Shaping a nanobody against an ArsR family regulator

We start with a nanobody of 116 residues, modelled with all three CDR loops against a largely helical patch of its target, an ArsR family transcriptional regulator from Phaeodactylibacter. Every structure and outcome here is computed, and none is confirmed by experiment.

The target: MHTWNTIKAVNTNKLDQAIDILETLQQPRSARILKYLKEHERGALLDLALCLRMATEELEQQLELLCQSRVISRHDDVYGCYYTLNAVRLKYAGKVARGLAAFYRE

The starting binder: EVQLQASGGGLVQAGGSLRLSCAASRSDLRFLPVGWYRQAPGKQRELVASILIYGATDYPDSVKGRFAISRDNAENTVYLQMNSLKPEDTAVYYCNTINHKLEEFWGQGTQVTVSS

Computed backbone of the complex, before any changes:
């Protein structure tokens, strides 16, 4: 059985996760990748490289950061590596941000 | 090393149609994205169509509804069907792709001229 202190610790961890996601989303290059993945459901590495015109090292670095924050997920198939949005995690971060804004407005 | 050859350009009257071809050698276009670009004299090169590995296509508003990109795996060729052509479509057209090492490859251009 979890105690009240355990429940509070879990809530604090969720806030920290939401802040981490929001900090990751502030990267200008992230917006281009996320917009692409919203429009295409899945983005092959080569499709992203061609469409976004990013330098190879820059693209791979940014994809790794987005994967580490779990904003996107990496998958493999017969065509190679591809990425998808983690919509649940993005919706969670948005809810936390809106809650914080409402709280501080008072 | 991927080698691309763009062809099918020419002179056409406004309102006419042309089909451009981008044929590949030393690579299988089924597994690569392909883009078509155009460049008019004194202008920057602009994307006019792309076809992605999973089949999705994209077009800028200036050509949407008039241009269609497709892939023919049997001929290892990507086509650009251009309909309702306008004088402002006059340009040299190029195709490109990118390999698994993320290196870009460009075909030689093919001239498209649309007379009024």
């Amino acid at each position: 059985m979890h105690t009240w202190n355990t429940i509070k610790a879990v809530n604090t961890n969720k806030l920290d996760q939401a802040i981490d996601i929001l900090e990751t989303l502030q990267q200008p290059r992230s917006a281009r990748i996320l917009k692409y993945l919203k429009e295409h459901e899945r983005g092959a590495l080569l499709d992203l490289a061609l469409c976004l015109r990013m330098a190879t090292e820059e693209l791979e670095q940014q994809l790794e950061l987005l994967c580490q924050s779990r904003v996107i997920s990496r998958h493999d198939d017969v065509y190679g590596c591809y990425y998808t949005l983690n919509a649940v995690r993005l919706k969670y971060a948005g809810k936390v941000a809106r809650g914080l804004a409402a709280f501080y407005r008072e | 090393e991927v080698q691309l050859q763009a062809s099918g350009g020419g002179l056409v009257q406004a309102g006419g149609s042309l089909r451009l071809s981008c044929a590949a050698s030393r690579s299988d276009l089924r597994f690569l994205p392909v883009g078509w670009y155009r460049q008019a004299p004194g202008k920057q090169r602009e994307l006019v169509a792309s076809i992605l590995i999973y089949g999705a296509t994209d077009y800028p508003d200036s050509v949407k509804g008039r241009f269609a990109i497709s892939r023919d795996n049997a001929e290892n060729t990507v086509y650009l069907q251009m309909n309702s052509l306008k004088p402002e479509d006059t340009a040299v057209y190029y195709c490109n792709t990118i390999n698994h090492k993320l290196e870009e490859f460009w075909g030689q251009g093919t001239q498209v001229t649309v007379s009024s």

Numbering runs sequentially along each chain. At the centre, binder Pro33 rests on target Leu46, Asp47 and Leu50. On one side, the backbone of binder Ile53 hydrogen-bonds to target Asp47, while binder Tyr54 nestles among target Arg42, Tyr79 and Tyr82 and hydrogen-bonds to Asp77. On the other, CDR3 lies against target Leu46 and Thr56, and binder Glu104 forms a salt bridge with target Arg53. We compare each mutant with the best so far, the working design.

In the first mutant, L52K with L102N, the predicted interaction is preserved. The lysine keeps leucine's contacts with target Tyr36 and Asp47 but loses Cys51. The asparagine trades target Glu60 for Ala55 and hydrogen-bonds to the Thr56 backbone. Gains and losses may cancel, and we keep the starting design.

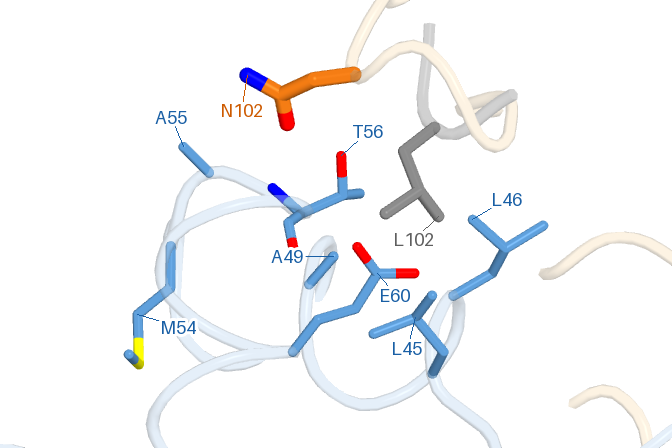
L102N near target Ala55, Thr56 and Glu60, with the old side chain gray, the new one orange and the target's residues blue. Each close-up shows one of several predicted models, with close polar atoms joined by dashes; a bond that most other predictions lack is treated as absent in the text.

For I53H with Y54V, predicted affinity goes down. No reliable pose emerges, so we can reason only from the old contacts. Valine has neither the ring that lay against the target's tyrosines nor the hydroxyl that reached Asp77, though the histidine may also contribute. We keep neither change.

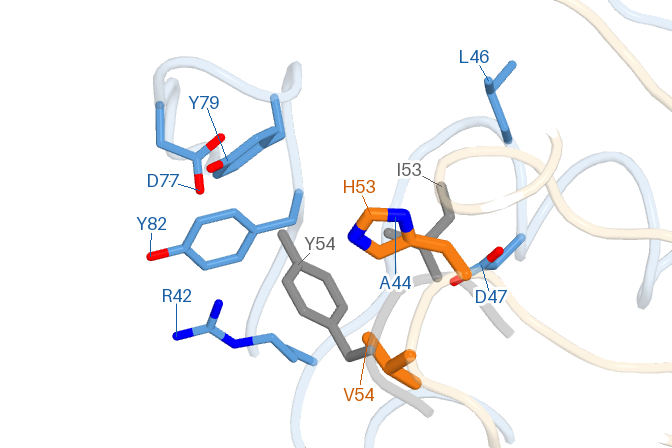
I53H and Y54V, with target Asp47, Asp77, Tyr79 and Tyr82.

Taken as a pair, L32F and L52S appear to favor binding in the model. In CDR1, Leu32 only grazed target Leu46, and the larger phenylalanine settles against it, plausibly burying more hydrophobic surface. In CDR2, serine gives up target Tyr36 and Cys51 but keeps Asp47, while binder Ala56 and Asp58 now reach target His40. This becomes the working design.

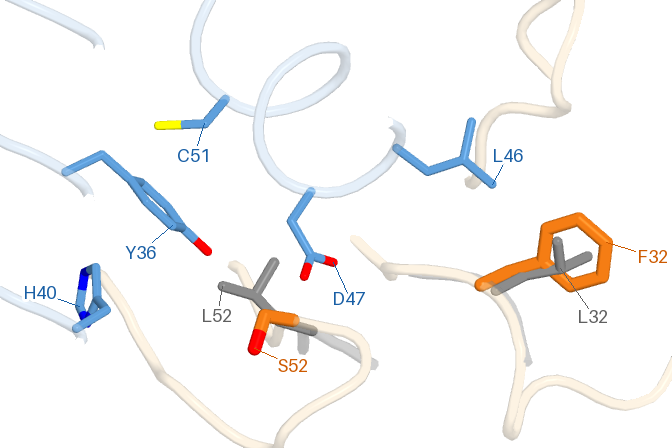
L52S and L32F, with target Tyr36, His40, Leu46 and Asp47.

With V34M and E104Y, the binder is predicted to hold the target more firmly. Position 34 hardly meets target Leu50 with either side chain. The tyrosine exchanges the salt bridge to target Arg53 for a hydrogen bond to the Ala49 backbone, and binder Tyr37, in the framework, goes from hydrogen-bonding that arginine to leaning on it. The charge pair seems dispensable, and both changes carry forward.

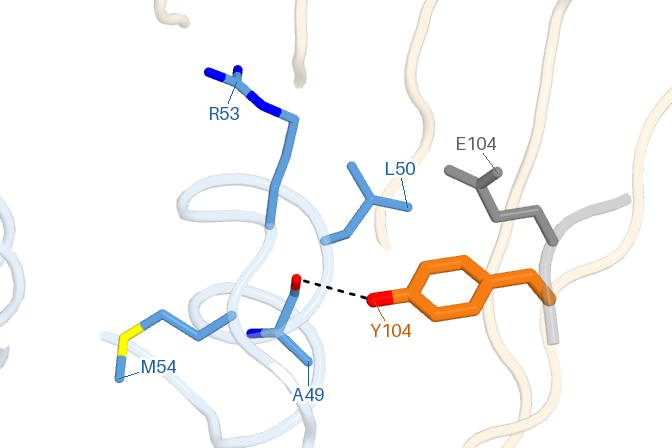
E104Y, with target Ala49, Leu50 and Arg53.

Next come I98V and N99R, and relative to the working design, computed binding deteriorates. Valine touches target Leu46 and Leu50 just as isoleucine did, and position 99 stays at the fringe of Leu46. The contacts don't explain this loss, and we drop both CDR3 changes.

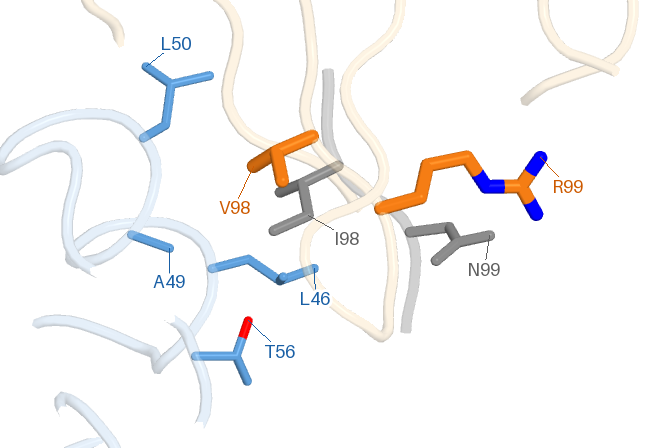
I98V and N99R, with target Leu46 and Leu50.

In the D58Q and N96I mutant, the modelled interaction weakens. Glutamine keeps the hydrogen bond to target His40 and removes a negative charge near Glu39, which sounds helpful. But binder Ile96 now presses on target Leu50, which the asparagine scarcely reached, and binder Ile98 loses that contact. Perhaps the two compete for one surface. The working design stands.

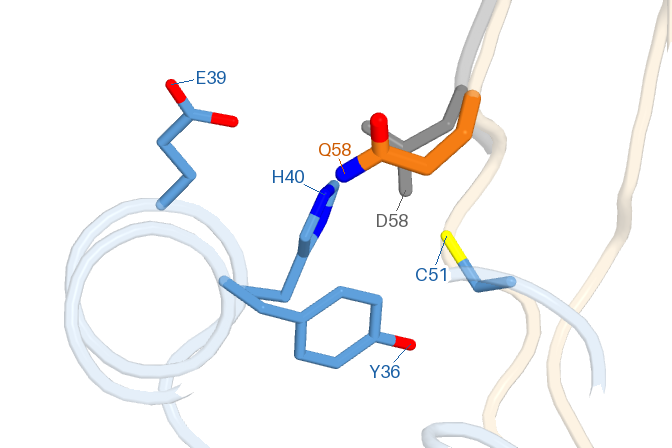
D58Q, with target Tyr36, Glu39, His40 and Cys51.

For P33W with N96V, predicted affinity falls sharply, and the binder cannot be placed with confidence. The compact proline sat against target Leu46, Asp47 and Leu50, where tryptophan probably has too little room. The valine replaces an asparagine at the edge of Leu50 and may add to the cost. Both are discarded.

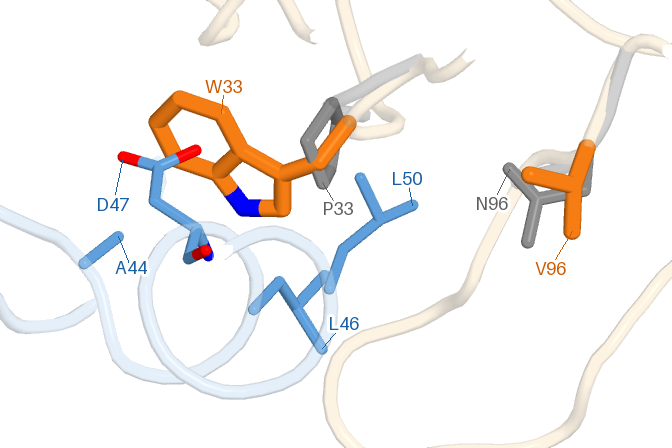
P33W and N96V laid onto the earlier design's pose, with target Leu46, Asp47 and Leu50.

Taken together, A56N and Y104E appear to disfavor binding in the model. The asparagine keeps alanine's contact with target His40 and adds a hydrogen bond to its backbone. The glutamate regains the salt bridge to target Arg53 in place of tyrosine's bond to Ala49. Such polar contacts may not repay the cost of shedding water, so we stay with Ala56 and Tyr104 in the binder.

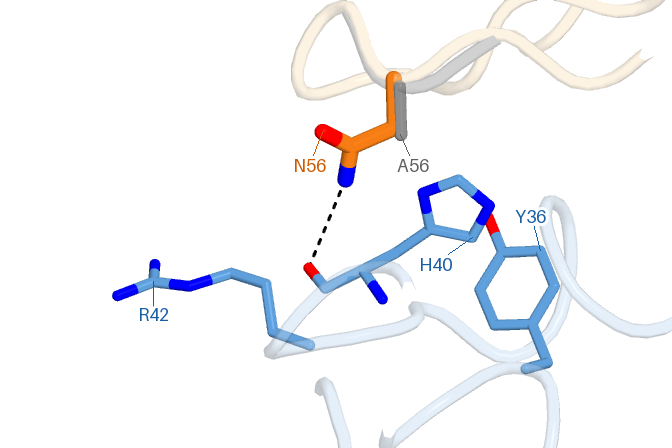
A56N, with target Tyr36, His40 and Arg42.

With G35P and I98L, the binder is expected to hold far less firmly, and its pose is uncertain. Binder Gly35 only brushed target Leu50, but proline there could distort the nanobody's own strand. Leucine also reshapes a side chain that fitted against target Leu46 and Leu50. We take neither forward.

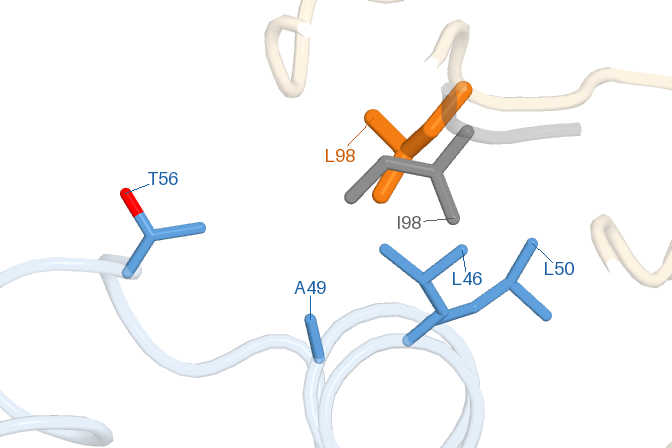
I98L laid onto the earlier design's pose, with target Leu46 and Leu50.

Now R30I with S52K: against the working design, predicted binding deteriorates greatly, leaving no trustworthy pose. Binder Arg30 was marginal to target Tyr79, and binder Ser52 lay on target Asp47. Remember that lysine at 52 was tolerated in the first mutant, so the cause may be its altered surroundings or the loss of the arginine. We set both changes aside.

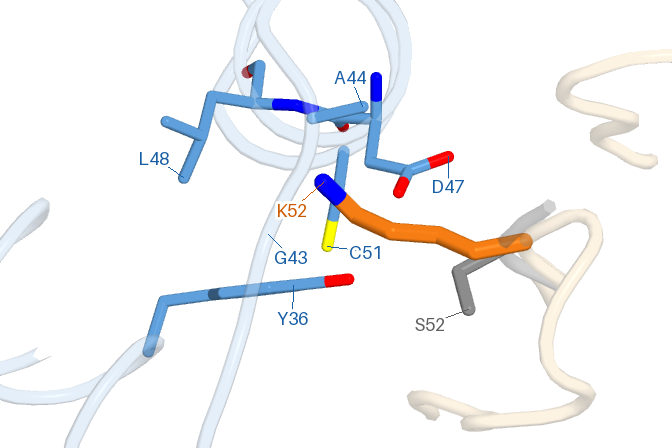
S52K laid onto the earlier design's pose, with target Tyr36, Asp47 and Cys51.

In the P33A and N96D mutant, the computed interaction is much weaker. Alanine keeps target Asp47 and Leu50 but loses Leu46, and it lacks proline's rigidity. Position 96, previously peripheral, gains a salt bridge to target Arg53, yet a charge so near the hydrophobic Leu50 may be costly. The working design is unchanged.

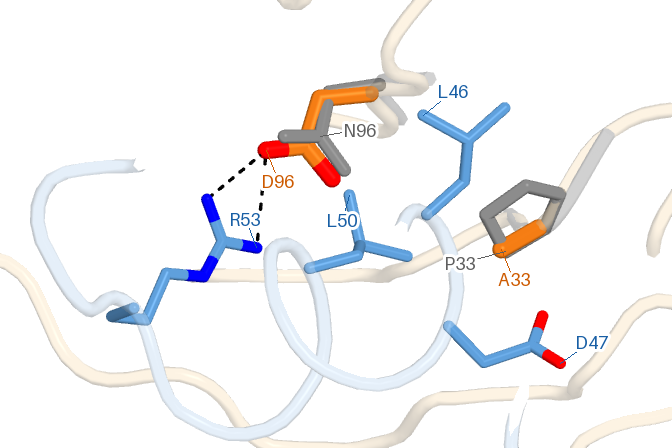
P33A and N96D, with target Leu46, Leu50 and Arg53.

For M34V with I53R, predicted affinity drops. Position 34 still only skims target Leu50. The arginine keeps the backbone bond to target Asp47 and adds a salt bridge to Asp77 and a hydrogen bond to the Tyr79 backbone. However, binder Tyr54 stops packing against those last two residues, so the arginine may gain at its neighbour's expense. Neither change stays.

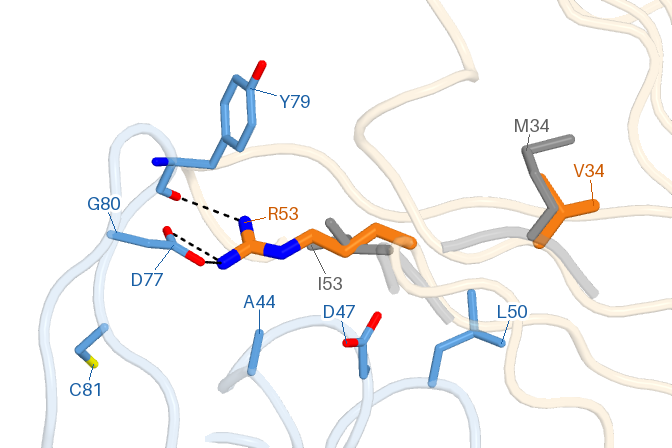
I53R and M34V, with target Asp47, Leu50, Asp77 and Tyr79.

As a pair, S50T and L102N appear to favor modelled binding. Threonine, one methyl group larger, sits against target Leu50 and Cys51, which serine hardly reached. The asparagine gives up leucine's contact with target Leu45, meets Ala55 and again hydrogen-bonds to the Thr56 backbone. These gains seem to outweigh losses such as the bond from binder Tyr104 to target Ala49. Both changes join the working design.

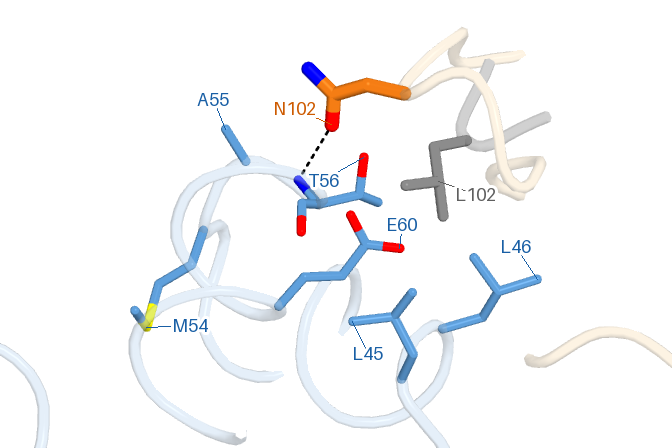
L102N, with target Leu45, Ala55 and Thr56.

With T50S and N102F, the predicted hold is far looser. Serine withdraws from target Leu50 and Cys51, and phenylalanine touches Leu45 and Thr56 without the hydrogen bond. The fall is larger than the preceding gain, which suggests that a bulky ring suits position 102 even less than leucine did. We keep the threonine and asparagine.

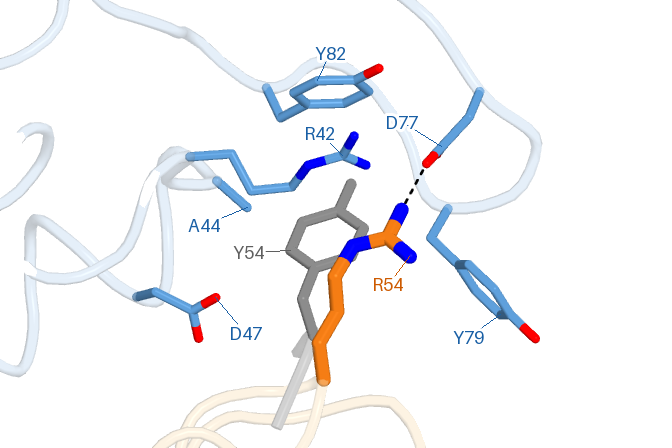
Y54R, with target Arg42, Asp77, Tyr79 and Tyr82.

Just before that mutant in the sequence of trials, and from the same working design, comes F32Y with Y54R, where computed binding deteriorates greatly and no dependable pose is found. Tyrosine adds a hydroxyl to the ring that covered target Leu46, and arginine replaces an aromatic side chain with a positive charge near target Arg42. Either could be responsible, and neither is kept.

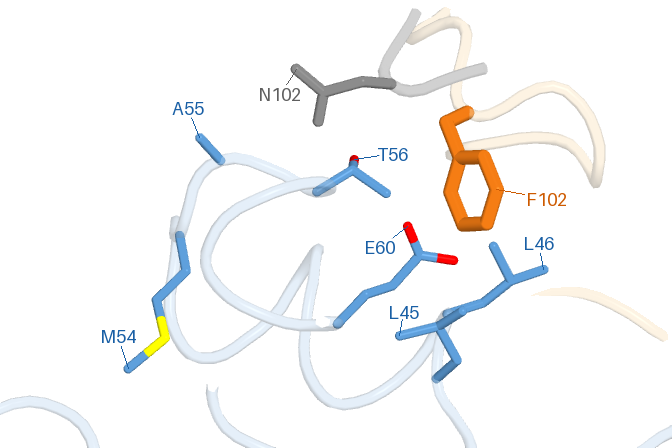
N102F, with target Leu45, Ala55 and Thr56.

In the F32P and D58N mutant, the predicted interaction weakens greatly. Proline makes no lasting contact where phenylalanine covered target Leu46. Binder Pro33 also loses target Asp47, and binder Asn102 loses its bond to target Thr56. Since the asparagine at 58 retains target His40 and Cys51, the proline is the likelier cause, though it is not tested alone. Both are dropped.

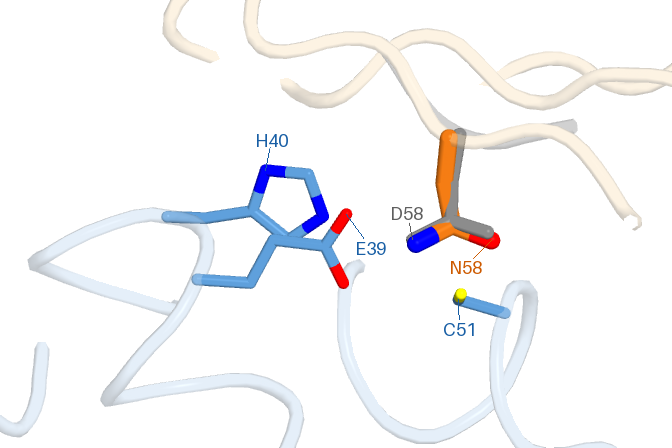
D58N, with target Glu39, His40 and Cys51.

The best design therefore carries L32F, V34M, S50T, L52S, L102N and E104Y. It is predicted to bind far better than the start, with a confidently modelled interface.

Its sequence: EVQLQASGGGLVQAGGSLRLSCAASRSDLRFFPMGWYRQAPGKQRELVATISIYGATDYPDSVKGRFAISRDNAENTVYLQMNSLKPEDTAVYYCNTINHKNEYFWGQGTQVTVSS

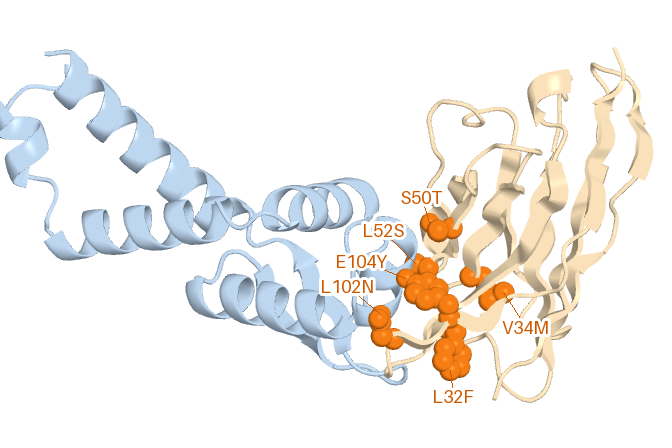
The whole final complex, with the target pale blue, the binder pale orange and the side chains that differ from the start as orange spheres.

So what does this target want? The changes came in pairs, so individual preferences are inferences. The predictions favor snug, mostly nonpolar cover over target Leu46 and Leu50, supplied by binder Phe32, Pro33, Thr50, Ile98 and Tyr104. In CDR2, they favor a small residue at 52, isoleucine at 53 with its backbone bonded to target Asp47, tyrosine at 54 reaching target Asp77, and aspartate at 58 beside target His40. At binder position 102, they favor a small amide that can bond to the backbone of target Thr56.

They disfavor mutants that replace binder Pro33, Tyr54, Asn96 or Ile98, introduce proline at 32 or 35, or put a large ring at 102. Nor do they reward added salt bridges: every mutant that gains one is predicted to bind less well.